Biochemist: What are we starting from?

The target, an Actinomycetes methylated-DNA--protein-cysteine methyltransferase: MGVSTTHETSDVSRRYRSVPTPVDDVLLLAEGEWLIGLYFANHRIPESEWGSLAGDDDPVLSPAVAQLDEYFAGLRQDFDLPLLPRGGALAESIWRLLLDIPYGTTTSYGAIATQLGDRSLAQQVGQAVGRNPIAIIIPCHRVIGADGSLTGFGGGLERKRILLGLEEPSAEDAGRLF

The starting 76-residue minibinder: QPPKFTKEEAERAADENQEYFMDLSEEYDETGSVEAVVRKFREYGFEEKYAYYFASYLRSMGADDLADEFLEVINQ

Structure prediction before any mutation:
Amino acid sequence: MGVSTTHETSDVSRRYRSVPTPVDDVLLLAEGEWLIGLYFANHRIPESEWGSLAGDDDPVLSPAVAQLDEYFAGLRQDFDLPLLPRGGALAESIWRLLLDIPYGTTTSYGAIATQLGDRSLAQQVGQAVGRNPIAIIIPCHRVIGADGSLTGFGGGLERKRILLGLEEPSAEDAGRLF
Amino acid sequence: QPPKFTKEEAERAADENQEYFMDLSEEYDETGSVEAVVRKFREYGFEEKYAYYFASYLRSMGADDLADEFLEVINQ
């Protein structure tokens, strides 16, 4: 049997959208069937890495834009998108744990490190939080210092305050029955 | 004697210097060497008070032992 199987290779092409949000324009990147990036305006991603501008019917970026709009409108708490955050094995494990942090809650760097089985990893958790390639959707803004400090978020302090503020129930909402 | 600062001042310093502080933390992750971190800190040309802001950044992440050792080495 010398038959060479024909490999189906997906045509991997990178595409982007720039999307206005309450935390300034964000850059969304997709590659193939995957969302690979959400970056704030302070990013340093060279335009040579963005690929082509996506059309309104992009199978990854169009749903991502719609869900992000819903999130900022207060109408969505969870994302249903195909994520492929790329990094080292430890960083990818950390980002996976971040996805489990519920909307409207926070945790600490040390708590994430303890979930990994080693509290001494706390500063490495901080690095993964700061280098999160798919901000907001992988909710790194929900990780705060044990003393309540807001350091370590790649989008900066002001954007972190806005995101956490969006996810906080208002005093009016906190009093609602249902 | 450590300088006095508020939590808000430390947060702003970390925010304004986020890439530098992340690079310093990565230097430790890569080398395991506080001396390498101190050397890189000095190469950035920070004023002395920023050593205490960086230590505060590390403590906010739960890396108290690293913060203590960094301050011990840089004050030698």

Structural biologist: The binder's first helix runs along the target's loop residues Asp147 to Gly156, then past helical Arg131, Gln127 and Gln123. Its third helix reaches the target's Tyr109 and Thr151. All structures and binding outcomes here are computed, not measured.

Biochemist: What does the first trial, E11L with S25R, do?

Structural biologist: Binder Glu11 lies against target Ser149 and Thr151 and hydrogen-bonds to Leu150's backbone, while binder Ser25 bonds to target Gln127. The pair is predicted to bind far more weakly. No reliable pose emerges, and neither change can be singled out.

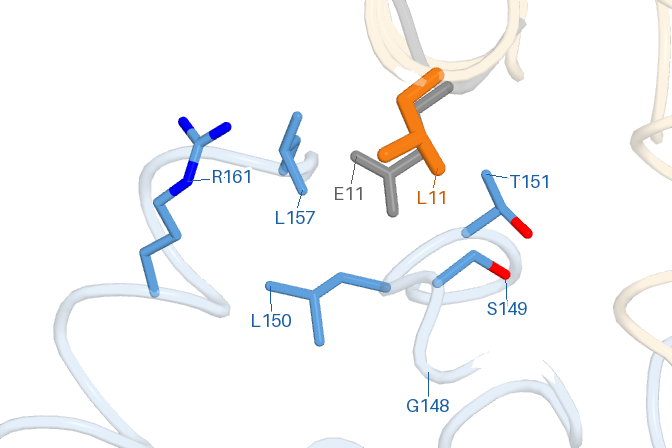
E11L near target Ser149, Leu150 and Thr151, with the old side chain gray, the new orange and target residues blue. Each close-up shows one of several predicted models, with close polar atoms joined by dashes; the text follows the consensus of the predictions, so the two can differ.

Biochemist: And Q18R?

Structural biologist: Binder Gln18 hydrogen-bonds to the backbone of target Phe153. Predicted binding is about the same. Arginine bonds to neighboring Gly154's backbone instead, so another long hydrogen-bond donor seems able to serve. The starting design remains our template, the best so far.

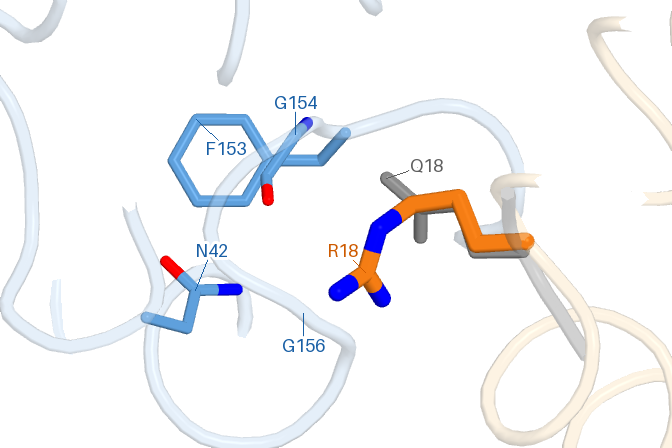
Q18R near target Phe153 and Gly154.

Biochemist: What about Q18V?

Structural biologist: This replaces the same link to Phe153, and the design is predicted to bind more weakly. Valine makes no lasting target contact, probably because it is too short and its side chain cannot hydrogen-bond.

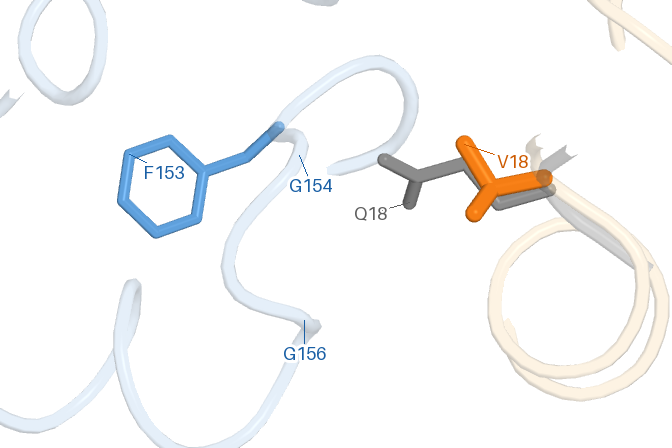
Q18V near target Phe153, Gly154 and Gly156.

Biochemist: How does M22Q fare?

Structural biologist: Binder Met22 rests on target Gly130 and Arg131, with a backbone hydrogen bond to Gln127. Weaker binding is predicted. Glutamine only grazes these residues, and binder Glu19 swaps its salt bridge from Arg131 to target Arg44. Methionine's greasy chain likely suits the surface exposed by glycine and arginine's hydrocarbon stem.

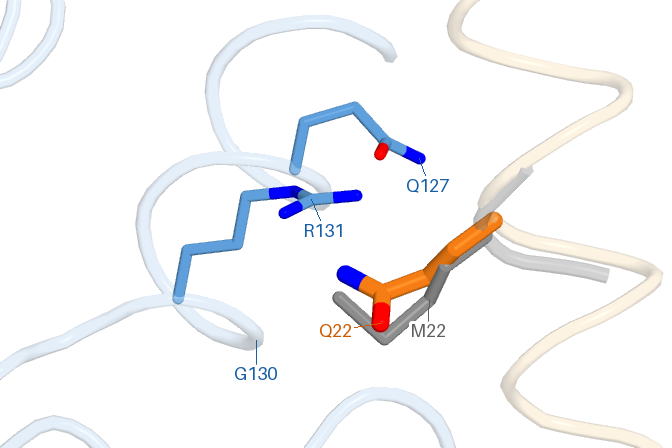
M22Q near target Gln127, Gly130 and Arg131.

Biochemist: And E11A with Y28L?

Structural biologist: Glu11 holds the target loop at Ser149 to Thr151, whereas binder Tyr28 just brushes Gln123. Together they are predicted to bind more weakly. Ala11 hardly reaches the loop, and Leu28 has no steady partner. Losing the bond to Leu150 is a plausible cause, but the changes aren't separated.

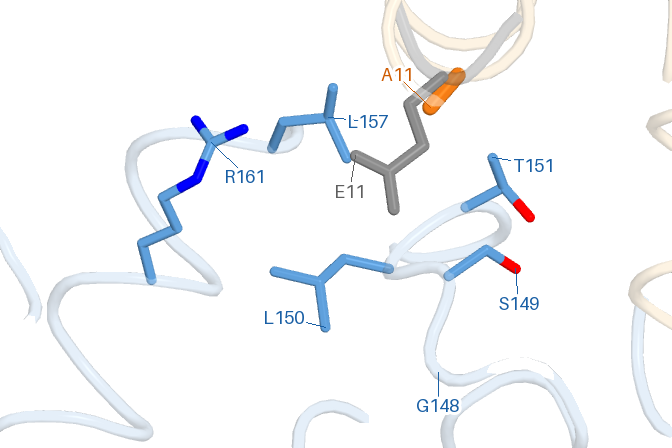
E11A near target Ser149, Leu150 and Thr151.

Biochemist: What happens with M61W?

Structural biologist: Met61, in the binder's third helix, sits against target Tyr109 and Gly126. This design is predicted to bind more tightly and becomes the template. Tryptophan keeps both contacts and adds Gln123 and Gln127, its broad ring probably covering more of the space over the glycine. Binder Ser25 and Leu66 also engage Gln123.

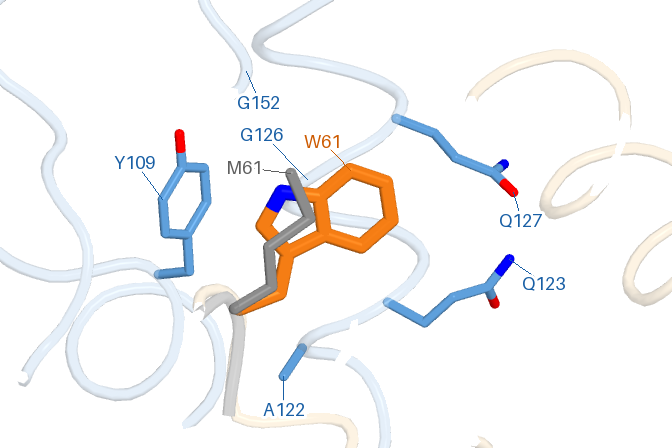
M61W near target Tyr109, Gln123, Gly126 and Gln127.

Biochemist: Then D29E?

Structural biologist: In this template, binder Asp29 hydrogen-bonds to target Gln124 and Gln127. Predicted binding is essentially unchanged, so Asp29 stays. Glutamate only skims Gln123 and Gln127, suggesting that aspartate's bonds are dispensable when another flexible, polar residue stands in.

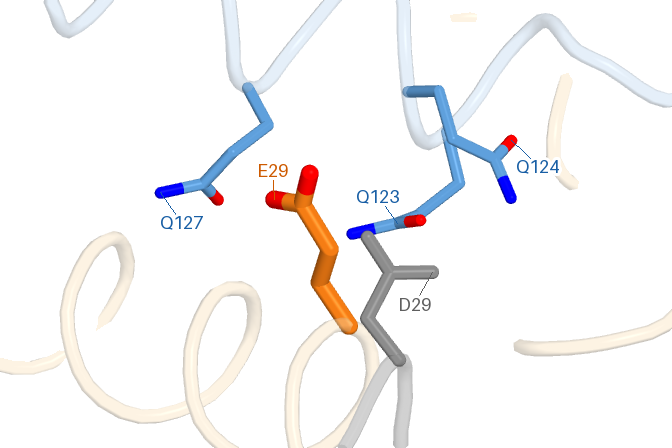
D29E near target Gln123, Gln124 and Gln127.

Biochemist: What about S25R alone?

Structural biologist: Ser25 now nestles against Gln127 and hydrogen-bonds to both it and Gln123. The variant is predicted to bind far more weakly, with no dependable pose. Arginine is probably too large for this close approach, which could also explain the first trial without implicating Leu11.

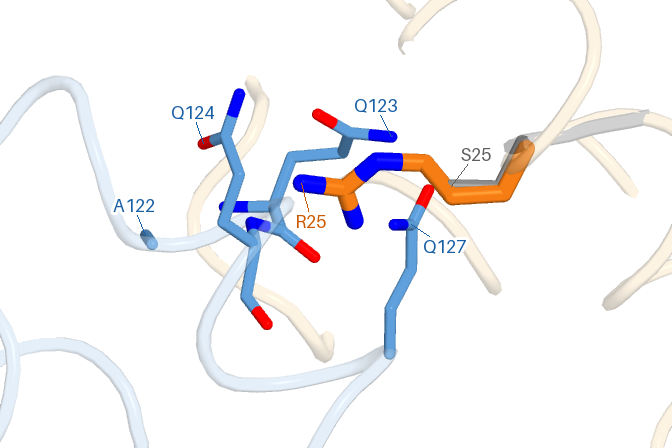
S25R, laid onto the earlier design's pose, near target Gln123 and Gln127.

Biochemist: And D29T with S60A?

Structural biologist: Asp29 bonds to Gln124 and Gln127, and binder Ser60 to target Thr151. The combination is predicted to bind more tightly, making it the template. Thr29 hydrogen-bonds to Gln123 and Gln127, while Ala60 sits lightly by Tyr109 and the target loop. Threonine's compact hydroxyl may suit the glutamines, but either change could supply the gain.

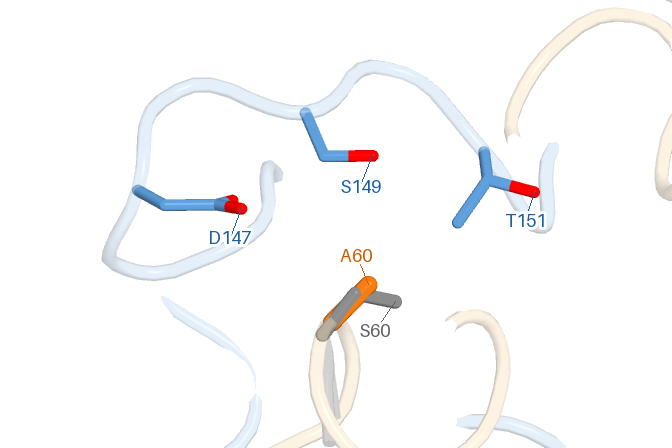
S60A near target Asp147, Ser149 and Thr151.

Biochemist: What does K4R do?

Structural biologist: Lys4, in a loop near the binder's start, has no steady target contact. Predicted binding stays level, and the template stands. Arginine finds no partner either, as one might expect of a like-for-like swap outside the interface.

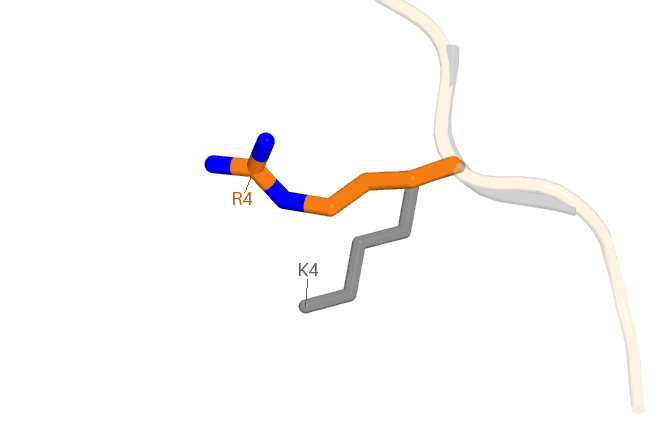
K4R, with no target residue close enough to draw.

Biochemist: How about T29H?

Structural biologist: Thr29 bridges Gln123 and Gln127, and with histidine the design is predicted to bind more weakly. Both hydrogen bonds go, and Ser25 no longer sits snugly on Gln127. Though polar, the rigid ring may fit poorly among the glutamines.

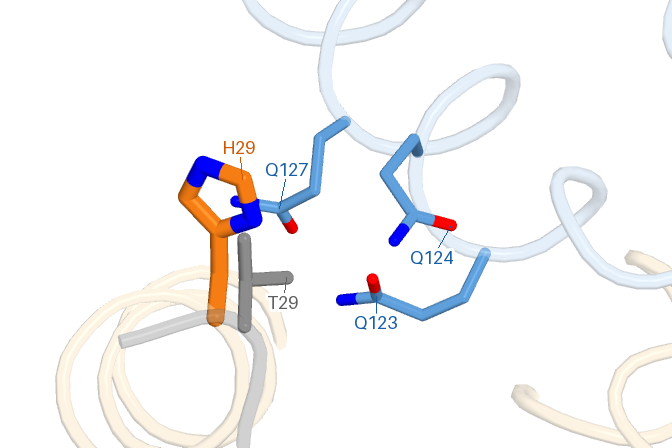
T29H near target Gln123, Gln124 and Gln127.

Biochemist: And E19S with L58F?

Structural biologist: Binder Glu19 forms salt bridges with target Arg44 and Arg131, while binder Leu58 only grazes Gln123. The prediction is for similar binding, so neither change is kept. Ser19 loses the bridges, but Phe58 and Tyr28 settle against Gln123. Gains may offset losses, or neither position may matter much.

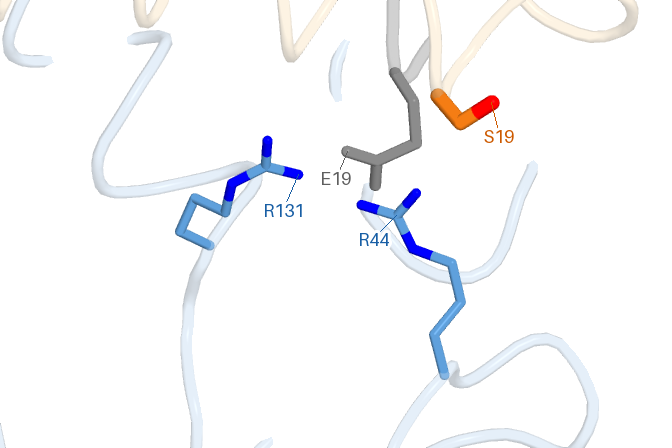
E19S near target Arg44 and Arg131.

Biochemist: What about D23E with A63Y?

Structural biologist: Binder Asp23 pairs with Arg131, and Ala63, in a binder loop, touches Gln123. This design is predicted to bind far more weakly. Glu23 loses the salt bridge. Tyr63 still meets Gln123, but Ser25's hydrogen bond and Leu66's contact there disappear. Crowding, the lost charge pair, or both could be responsible.

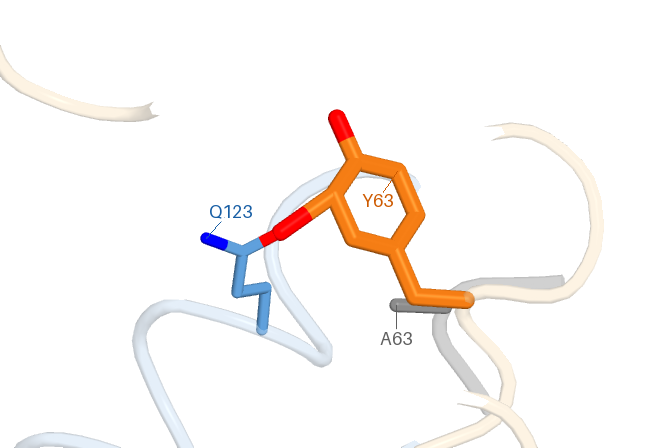
A63Y near target Gln123.

Biochemist: And T29V?

Structural biologist: This replaces the threonine bonded to Gln123 and Gln127 with a similar shape. Far weaker binding is predicted. Valine lies against Gln123 and Gln124 without hydrogen bonds, and Ser25 and Ala63 lose close contacts. Since glutamate was tolerated without those bonds, the trouble may be a nonpolar group pressed against polar amides.

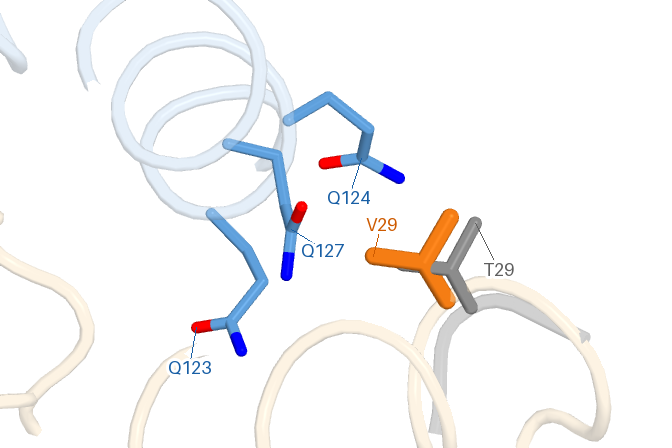
T29V near target Gln123, Gln124 and Gln127.

Biochemist: What happens with A60L?

Structural biologist: Ala60 lightly contacts Tyr109 and the target loop, including Gly145 and Thr151. Predicted binding hardly moves, so alanine stays. Leucine fits more closely against all three, but Glu11 loses its bond to Leu150, perhaps cancelling the benefit.

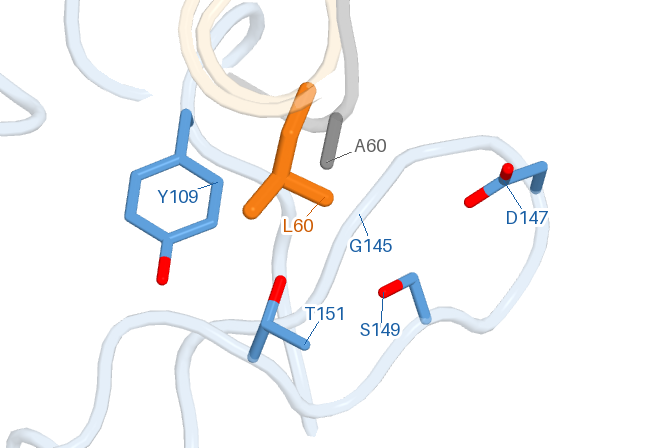
A60L near target Tyr109, Gly145 and Thr151.

Biochemist: And Y57M?

Structural biologist: Tyr57, in the binder's third helix, leans on target Thr151. The variant is predicted to bind more tightly and becomes the template. Methionine keeps that contact, and Gln18 shifts from target Gly152 to Gly154, while Trp61 loses touch with Gln127. A flexible chain may fit the loop better, though the contacts don't clearly explain the gain.

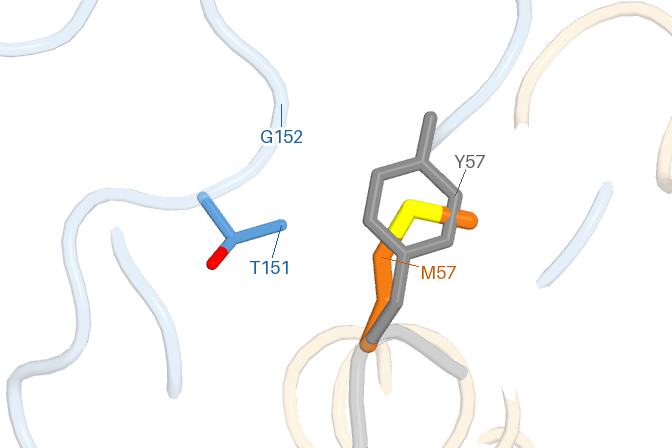
Y57M near target Thr151 and Gly152.

Biochemist: Which design is best overall?

Structural biologist: That one, carrying D29T, Y57M, S60A and M61W. It has a confidently modelled interface and is predicted to bind far more tightly than the start.

Its sequence: QPPKFTKEEAERAADENQEYFMDLSEEYTETGSVEAVVRKFREYGFEEKYAYYFASMLRAWGADDLADEFLEVINQ

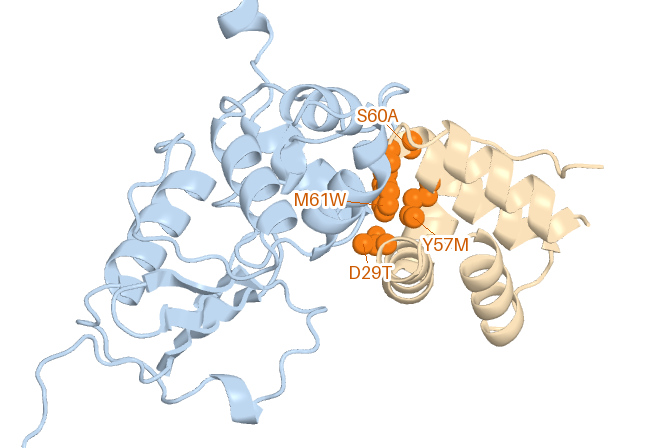
The whole final complex, with the target pale blue, the binder pale orange and side chains that differ from the start as orange spheres.

Biochemist: So what does this target want from a binder?

Structural biologist: Along the target's loop, the predictions favor polar residues that reach its backbone. The best design uses Lys7, Glu11, Asp15 and a long donor at 18, although positions 7 and 15 were never varied. At target Gly130 and Arg131, they favor hydrophobic Met22, flanked by the acids Glu19, Asp23 and Glu26, whose individual worth is unsettled.

Target Gln123 and Gln127 appear to want small polar partners, binder Ser25 and Thr29. From the third helix, the predictions favor tryptophan at 61 over target Tyr109 and Gly126, methionine at 57 against Thr151, and alanine or leucine at 60. Avoid valine at 18, glutamine at 22, arginine at 25, and histidine or especially valine at 29. The pairs E11A with Y28L and D23E with A63Y are also disfavored.